# Substitutions in a minibinder against a zinc-finger domain-containing protein

The binder covers a broad surface on a zinc-finger domain-containing protein from Actinopolyspora mortivallis. This surface takes in a strand near the target's N-terminus, another in the middle of its chain, several helices and nearby loops. The binder has 64 residues, with a helix and three strands.

Target sequence: MNVETPVSDRPLPCGHRTGELLDYHLDGENTALEQHLATCPHCRAELAEIAERWGAVRRAAETPVRAPEGLLERTLAVLRESRDHETGEWVELQQERGRLYIRPTATVSLTRGLVRRILRETPELALLSCVPEGRVLRVDLVATYPAAAGRLLPELRQRIEAGLVEHLGVSAPEITVRLADVAPPARNEHER

Starting binder: MKRSLYLVLRFNDRRENPRLFRKIVEQLFEEFSEKFNGKPRITILHIAFTDDGSLAILLKIEPD

Modelled complex:
């Protein structure tokens, strides 16, 4: 297992923390911080450093990961003893030593990635957006030719759900899949 | 005293077992319980597929 510790959370001279800026870099959703960034050189400099540093982290993420020995058997035993796999909550591994949480934006990002991988086999469909609506993720697709697209959606929904359960377990979110737009067929690029 | 650590886990196999992730997280809880002398809080901040199909997971680990 390759475990890297790229950034420590610390206070900045303005009182904000570097963890807040990392969250903003990943999510982009923090109106108060955006207003603060307009006037704070400390936060702007730290955000730029975070962006540069996380580029290196993403490149390092290409490093292979090895499973620790014996870990699989322990996790399977814990899962068999737990019977609360139907709670419908975000990923919460039952742990005696602490609590595991997942940010909604991380779940959205995983879902987008799964959809893109599945749609590689289905070029007539493309991902338009993935938006949380309460406890359900809405997956909006664009189709080139709508006549067949409607019949594909139930199968795609099941494949996406299966992928989410495979990655997140019993706390995988529910999803809806719909055709939100239809685009004309791609034309060969014609210079203009 | 309060410190947040950020870790990146990477799984190269497209069909990597999600249960492997859960096992790794459980091991992280055990390791950081000793380091923090108390229960840690682990938050999954980001999950992304890289261009080569690997899965990258960004974790935040902090004292609870």
């Amino acid at each position: 297992m390759n475990v890297e510790t790229p950034v420590s959370d610390r206070p900045l001279p303005c009182g904000h923390r570097t963890g807040e800026l990392l969250d903003y870099h990943l999510d982009g959703e923090n109106t108060a911080l955006e207003q603060h960034l307009a006037t704070c050189p400390h936060c702007r400099a730290e955000l730029a450093e975070i962006a540069e540093r996380w580029g290196a982290v993403r490149r390092a993420a290409e490093t292979p990961v090895r499973a620790p020995e014996g870990l699989l058997e322990r996790t399977l035993a814990v899962l068999r003893e737990s019977r609360d796999h139907e709670t419908g909550e975000w990923v919460e591994l039952q742990q005696e030593r602490g609590r595991l949480y997942i940010r909604p934006t991380a779940t959205v990002s995983l879902t987008r990635g799964l959809v893109r991988r599945i749609l590689r086999e289905t070029p007539e469909l493309a991902l338009l957006s993935c938006v949380p609506e309460g406890r359900v993720l809405r997956v909006d697709l664009v189709a080139t030719y709508p006549a067949a697209a409607g019949r594909l959606l139930p199968e795609l929904r099941q494949r996406i759900e299966a992928g989410l359960v495979e990655h997140l377990g019993v706390s995988a979110p529910e999803i809806t899949v719909r055709l939100a737009d239809v685009a004309p067929p791609a034309r060969n690029e014609h210079e203009r | 005293m309060k410190r947040s650590l950020y870790l990146v886990l990477r799984f190269n196999d497209r069909r990597e077992n999600p249960r492997l992730f859960r096992k790794i997280v459980e091991q992280l809880f055990e390791e950081f319980s000793e380091k923090f002398n108390g229960k840690p809080r682990i938050t999954i901040l980001h999950i992304a597929f890289t261009d080569d199909g690997s899965l990258a997971i960004l974790l935040k680990i902090e004292p609870d």

All structures and outcomes here are computed, and no experiment backs them. Each variant is compared with the reference, the best design up to that point. Substitutions are always in the binder.

## Variant 1: Ile44 to His

Problem: What happens when Ile44, in the binder's second strand, becomes His?

Solution: The predicted loss is large. Ile44 lies against target Leu100 and Ile102, and its backbone hydrogen-bonds to target Tyr101 and Arg103. With His, the binder cannot be placed reliably. A polar ring probably suits these greasy neighbours poorly and may disturb the strand pairing. The starting design remains the reference.

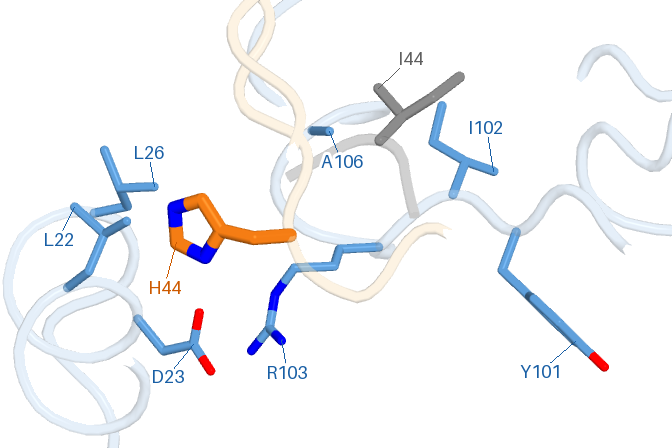
Ile44 to His, laid onto the earlier pose near target Tyr101, Ile102 and Arg103, with the old side chain gray, the new one orange and target residues blue. In every panel, a dashed line is a polar contact in that particular model; the description keeps to bonds found in a majority of the models.

## Variant 2: Phe29 to Leu

Problem: How does Phe29 to Leu, in the binder's helix, fare?

Solution: It gives a predicted loss and is dropped. Phe29 rests against target Gln95 and the stretch from Arg97 to Leu100, while the Leu variant has no dependable placement. Leu is also hydrophobic, so the ring's size or flatness may be what matters.

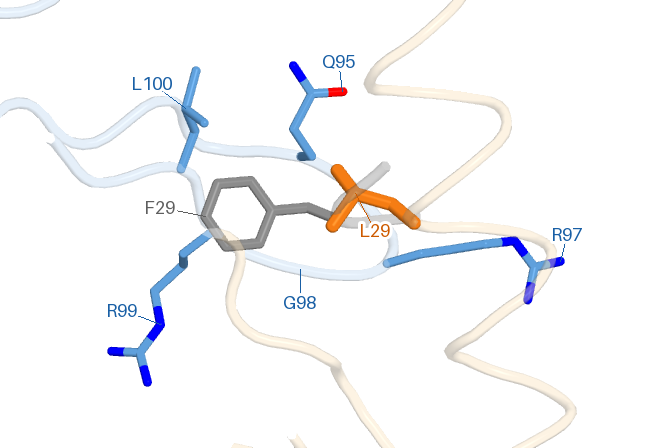
Phe29 to Leu, with target Gln95, Arg97, Gly98, Arg99 and Leu100.

## Variant 3: Leu45 to Glu

Problem: What does Leu45 to Glu do in the second strand?

Solution: A large predicted gain results. Leu45 only leans on target Arg103, whereas Glu keeps that contact and adds a salt bridge. Matching the arginine's positive charge is the likely benefit, although the binder also repositions, which may contribute. This variant becomes the reference.

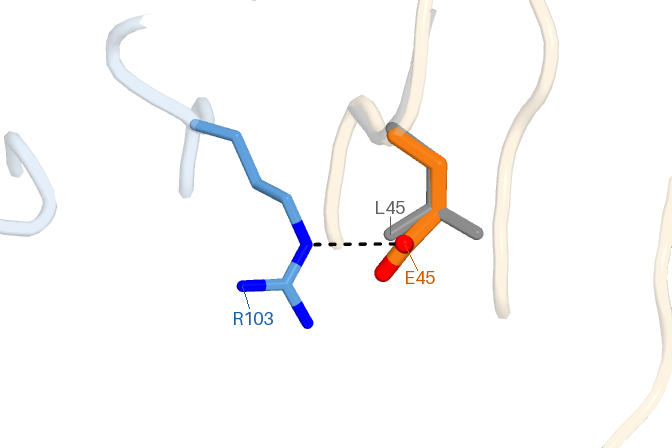
Leu45 to Glu beside target Arg103, with the old binder laid onto the new pose.

## Variant 4: Phe29 to Leu

Problem: How does Phe29 to Leu behave with Glu45 present?

Solution: The outcome is again a predicted loss. Phe29 here touches target Arg97, Gly98 and Arg99, but Leu does not reach Arg99. Binder Ile42 and Asp64 gain a backbone hydrogen bond and a salt bridge, respectively, with that arginine, apparently without making up for the ring. Phe29 stays.

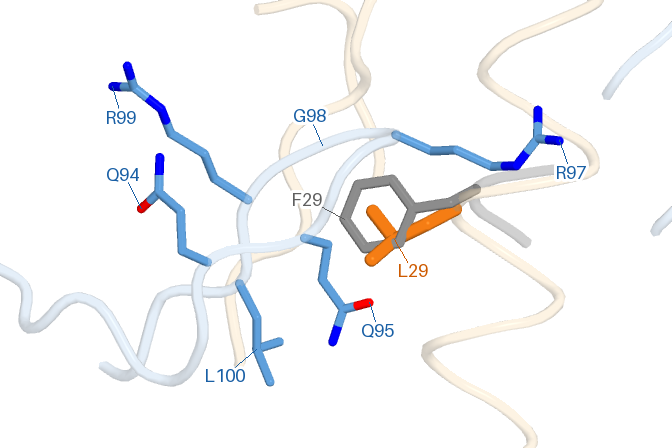
Phe29 to Leu, with target Gln94, Gln95 and Arg97 through Leu100.

## Variant 5: Glu16 to Gly

Problem: What follows from Glu16 to Gly, in the loop before the helix?

Solution: The prediction is essentially unchanged. Glu16 touches target Asp9, bringing negative charges together, and Gly has no lasting target contact. Relief from repulsion may offset the lost packing. New contacts from binder Leu9 to target Val7 and from binder Asn12 to target Asp9 bring no evident advantage, and the reference stands.

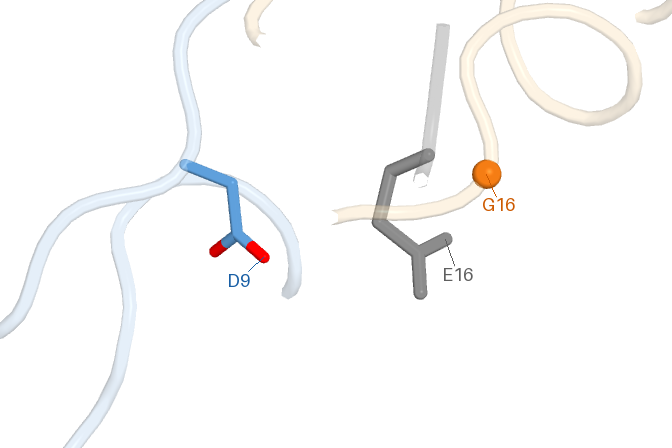
Glu16 to Gly, with target Asp9.

## Variant 6: Lys2 to Val

Problem: Does Lys2 to Val, at the binder's N-terminus, make a difference?

Solution: Neither a gain nor a loss is predicted. Lys and Val both lack a persistent target contact, which may explain the tolerance. The binder does move, gaining contacts such as binder Leu7 with target Val57 while binder Arg10 loses its salt bridge to target Glu4. Lys2 is retained.

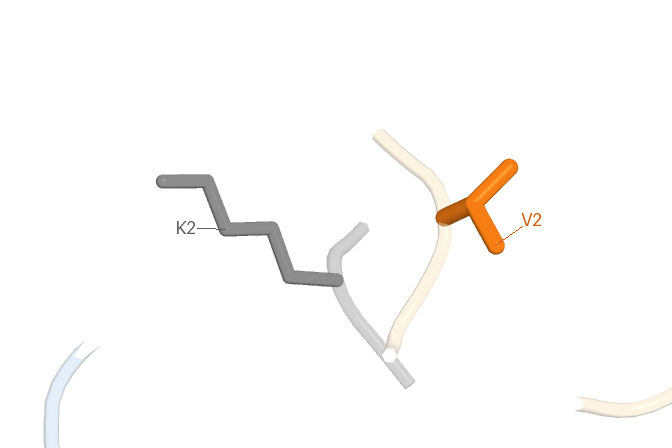
Lys2 to Val, with the old binder laid onto the new pose and no target residue near enough to draw.

## Variant 7: Ile24 to Thr and Glu31 to Lys

Problem: How do the helix substitutions Ile24 to Thr and Glu31 to Lys fare together?

Solution: The pair produces a predicted loss and is discarded. Ile24 sits against target Trp54, and Glu31 forms a salt bridge with target Arg58. In the repositioned variant, Thr24 only grazes target Thr5, and Lys31 meets target Val7. Less hydrophobic bulk and a reversed charge are both plausible causes, but cannot be separated.

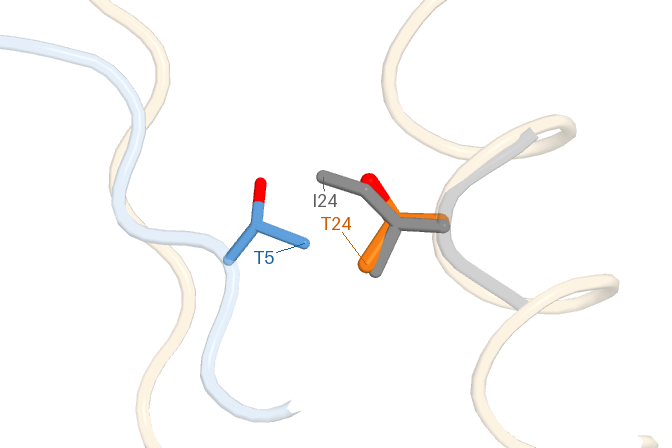
Ile24 to Thr near target Thr5, with the old binder laid onto the new pose.

## Variant 8: Pro18 to Gly

Problem: What comes of Pro18 to Gly, near the start of the helix?

Solution: This substitution earns a predicted gain. Pro18 presses against target Glu166 and His167, whereas Gly forms a backbone hydrogen bond with Glu166. Gly has the amide hydrogen that Pro lacks, and its small size probably permits a close approach. Binder Arg14 also gains contact with both target residues. The reference now carries Gly18 and Glu45.

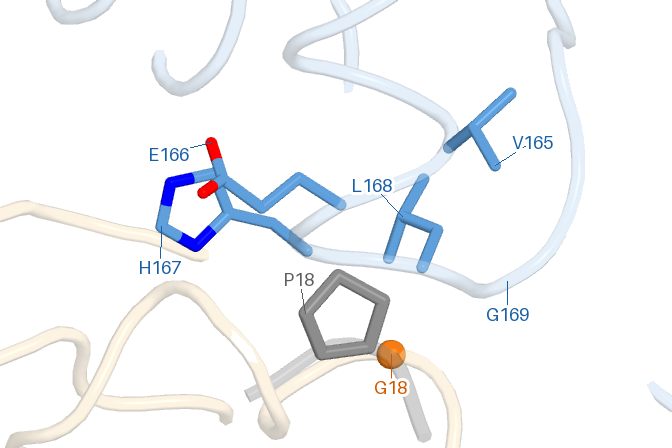
Pro18 to Gly, with target Val165 through Gly169.

## Variant 9: Arg19 to Lys and Phe29 to Lys

Problem: What is the effect of Arg19 to Lys with Phe29 to Lys, both in the helix?

Solution: Together they bring a predicted loss. The salt bridge from Arg19 to target Asp23 dwindles to a faint contact. Lys29 hydrogen-bonds to the backbone of target Arg97, but gives up the ring's packing against target Gln95 and Arg97 through Arg99. This fits the earlier preference for Phe, though either substitution could be responsible. Neither is kept.

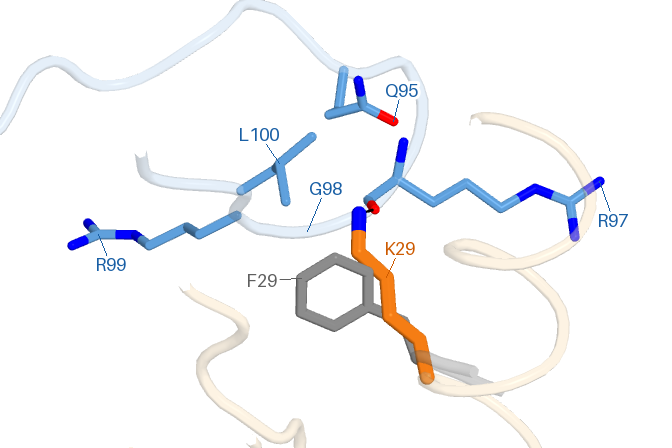
Phe29 to Lys, with target Gln95 and Arg97 through Leu100.

## Variant 10: Glu30 to Gln and Lys39 to Ser

Problem: What happens with Glu30 to Gln in the helix and Lys39 to Ser in the following loop?

Solution: Predicted binding holds about level. Gln30 loses the salt bridge that Glu makes with target Arg97. Ser39 brushes target Gly98, where Lys has no regular contact. The salt bridge seems dispensable, at least in this combination. The reference is unchanged.

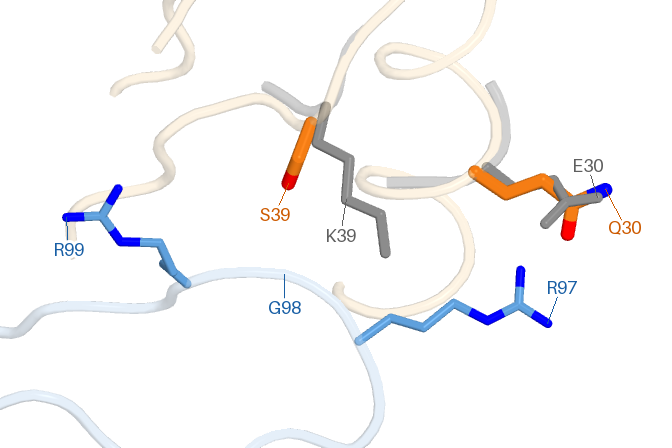
Glu30 to Gln and Lys39 to Ser, with target Arg97, Gly98 and Arg99.

## Variant 11: Phe32 to Ile and Asp64 to Lys

Problem: How does the design respond to Phe32 to Ile in the helix and Asp64 to Lys at the C-terminus?

Solution: A predicted loss follows, so both are set aside. Phe32 touches target Ala61 and Asp64 skims target Arg99, but neither replacement keeps a target contact. Binder Arg22 also loses hydrogen bonds to target Gln94 and Gln95. The smaller Ile may fall short, or Lys may be repelled by Arg99; their shares are unknown.

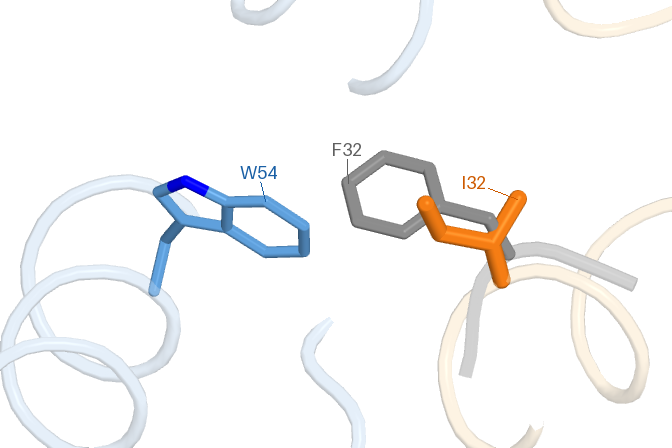
Phe32 to Ile near target Trp54, with the old binder laid onto the new pose.

## Variant 12: Val8 to Leu

Problem: What does Val8 to Leu change in the first strand?

Solution: The variant is predicted to be on a par with the reference. Both residues touch target Glu4 and form backbone hydrogen bonds with target Val3 and Thr5. Backbone pairing probably matters more here than an extra carbon. Some contacts lapse elsewhere without evident cost, and Val8 stays.

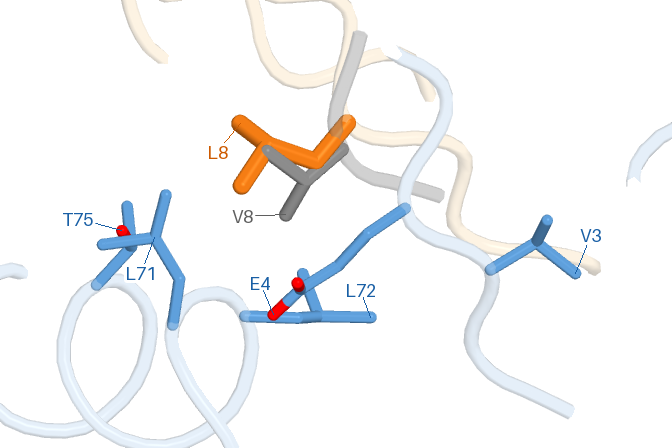
Val8 to Leu, with target Val3, Glu4, Leu71, Leu72 and Thr75.

## Variant 13: Gly18 to Gln and Phe21 to Val

Problem: Where do Gly18 to Gln and Phe21 to Val, early in the helix, leave the design?

Solution: They cause a large predicted loss. Gln18 touches target His167 but lacks the backbone hydrogen bond to target Glu166. Val21 loses the contacts of Phe with target Leu100 and Leu168, and binder Asn12 loses its backbone bond to target Val7. Gln may be too bulky, Val too short, or both. The reference stands.

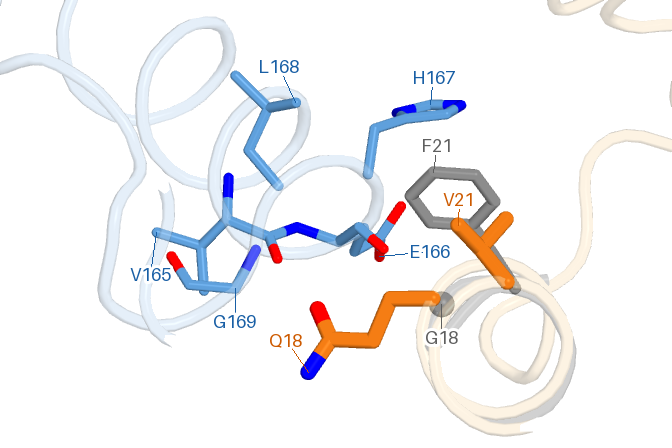
Gly18 to Gln and Phe21 to Val near target Val165 through Gly169, with the old binder laid onto the new pose.

## Variant 14: Asp64 to Glu

Problem: How does Asp64 to Glu, at the binder's last residue, turn out?

Solution: No appreciable change is predicted. The longer Glu turns a glancing contact with target Arg99 into a salt bridge, while binder Asp13 loses one with target Arg17. These may cancel, or a bridge from a chain end may be worth little. Asp64 remains.

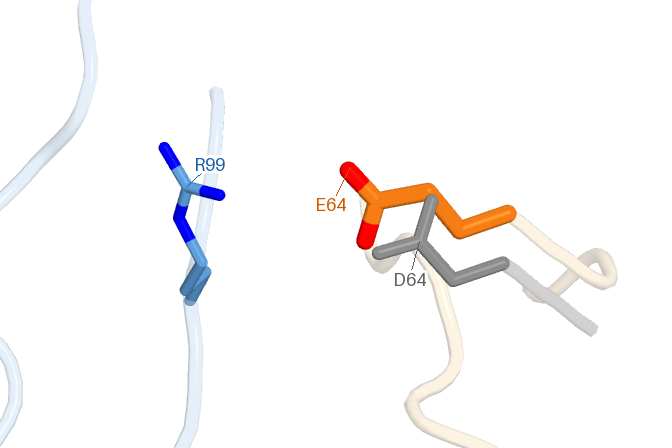
Asp64 to Glu, with target Arg99.

## Variant 15: Phe21 to Leu and Arg41 to Ile

Problem: What results from Phe21 to Leu in the helix and Arg41 to Ile in the second strand?

Solution: The combination delivers a predicted gain. Leu21 lets go of target Leu100 but, unlike Val, still reaches target Leu168. Ile41 settles against target Tyr101, where Arg has no stable contact. Binder Leu5 and Tyr6 also pick up target Val65 and Leu72, respectively. Better hydrophobic packing is a plausible reason, though neither substitution can be credited alone. Both enter the reference.

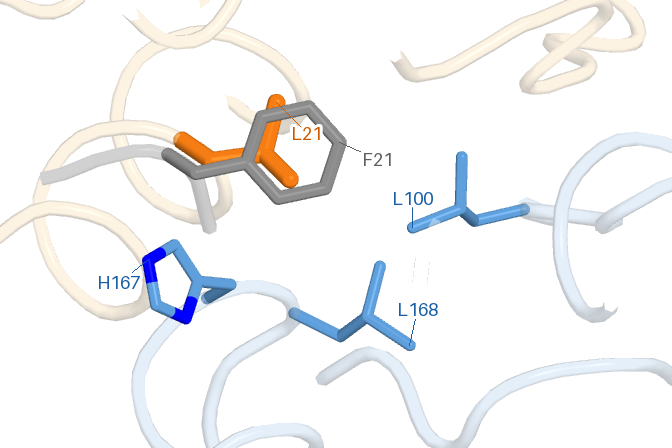
Phe21 to Leu, with target Leu100, His167 and Leu168.

## Variant 16: Glu45 to Arg

Problem: What does Glu45 to Arg do in the second strand?

Solution: Reversing the charge leads to a predicted loss. The salt bridge with target Arg103 gives way to neighbouring positive charges, although Arg45 finds a new partner in target Asp27. The binder moves, and its Ile24 leaves target Trp54. Together with the Leu comparison, this suggests that Arg103 favors an acidic partner. Glu45 is kept.

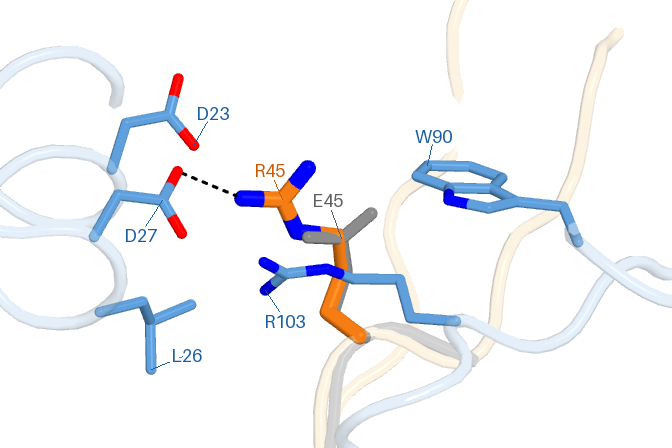
Glu45 to Arg near target Asp23, Leu26, Asp27, Trp90 and Arg103, with the old binder laid onto the new pose.

## The final design

Variant 15 is the best overall, a large predicted gain over the start with a confidently modelled interface. It carries Pro18 to Gly, Phe21 to Leu, Arg41 to Ile and Leu45 to Glu.

Final binder: MKRSLYLVLRFNDRRENGRLLRKIVEQLFEEFSEKFNGKPIITIEHIAFTDDGSLAILLKIEPD

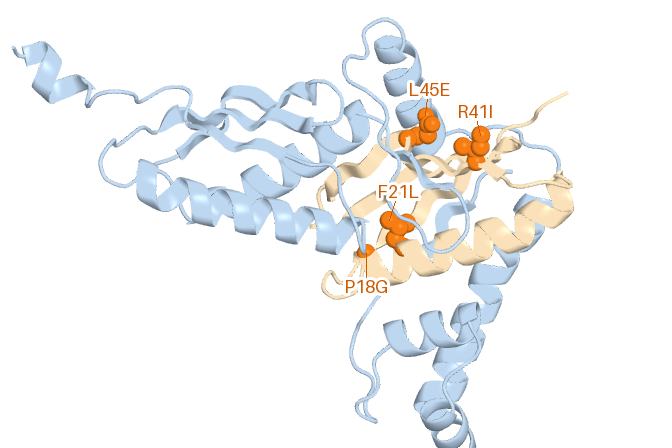
The final complex, with the target pale blue, the binder pale orange and side chains that differ from the start as orange spheres.

## What this target wants from a binder

The predictions favor backbone pairing along both target strands: binder Val8, Arg10 and Asn12 with target Val3, Thr5 and Val7, and binder Ile42 and Ile44 with target Arg99 through Arg103. The clearest side-chain preferences in the binder are hydrophobic Ile44 against target Leu100 and Ile102, acidic Glu45 facing target Arg103, aromatic Phe29 at the target's Arg97 loop, and tiny Gly18 beside target Glu166.

Paired substitutions give weaker support for binder Leu21 against target Leu168, Ile41 against target Tyr101, Ile24 against target Trp54 and Glu31 opposite target Arg58. Binder Ile47 and Phe49 meet the target helix around Leu110, but are untested.

The predictions argue against His at binder position 44, Leu at 29, Arg or Leu at 45, and especially the combination of Gln18 with Val21. They tolerate the changes tried at binder positions 2, 8, 16, 30 and 39, and Glu at 64, where a new salt bridge brings no predicted gain.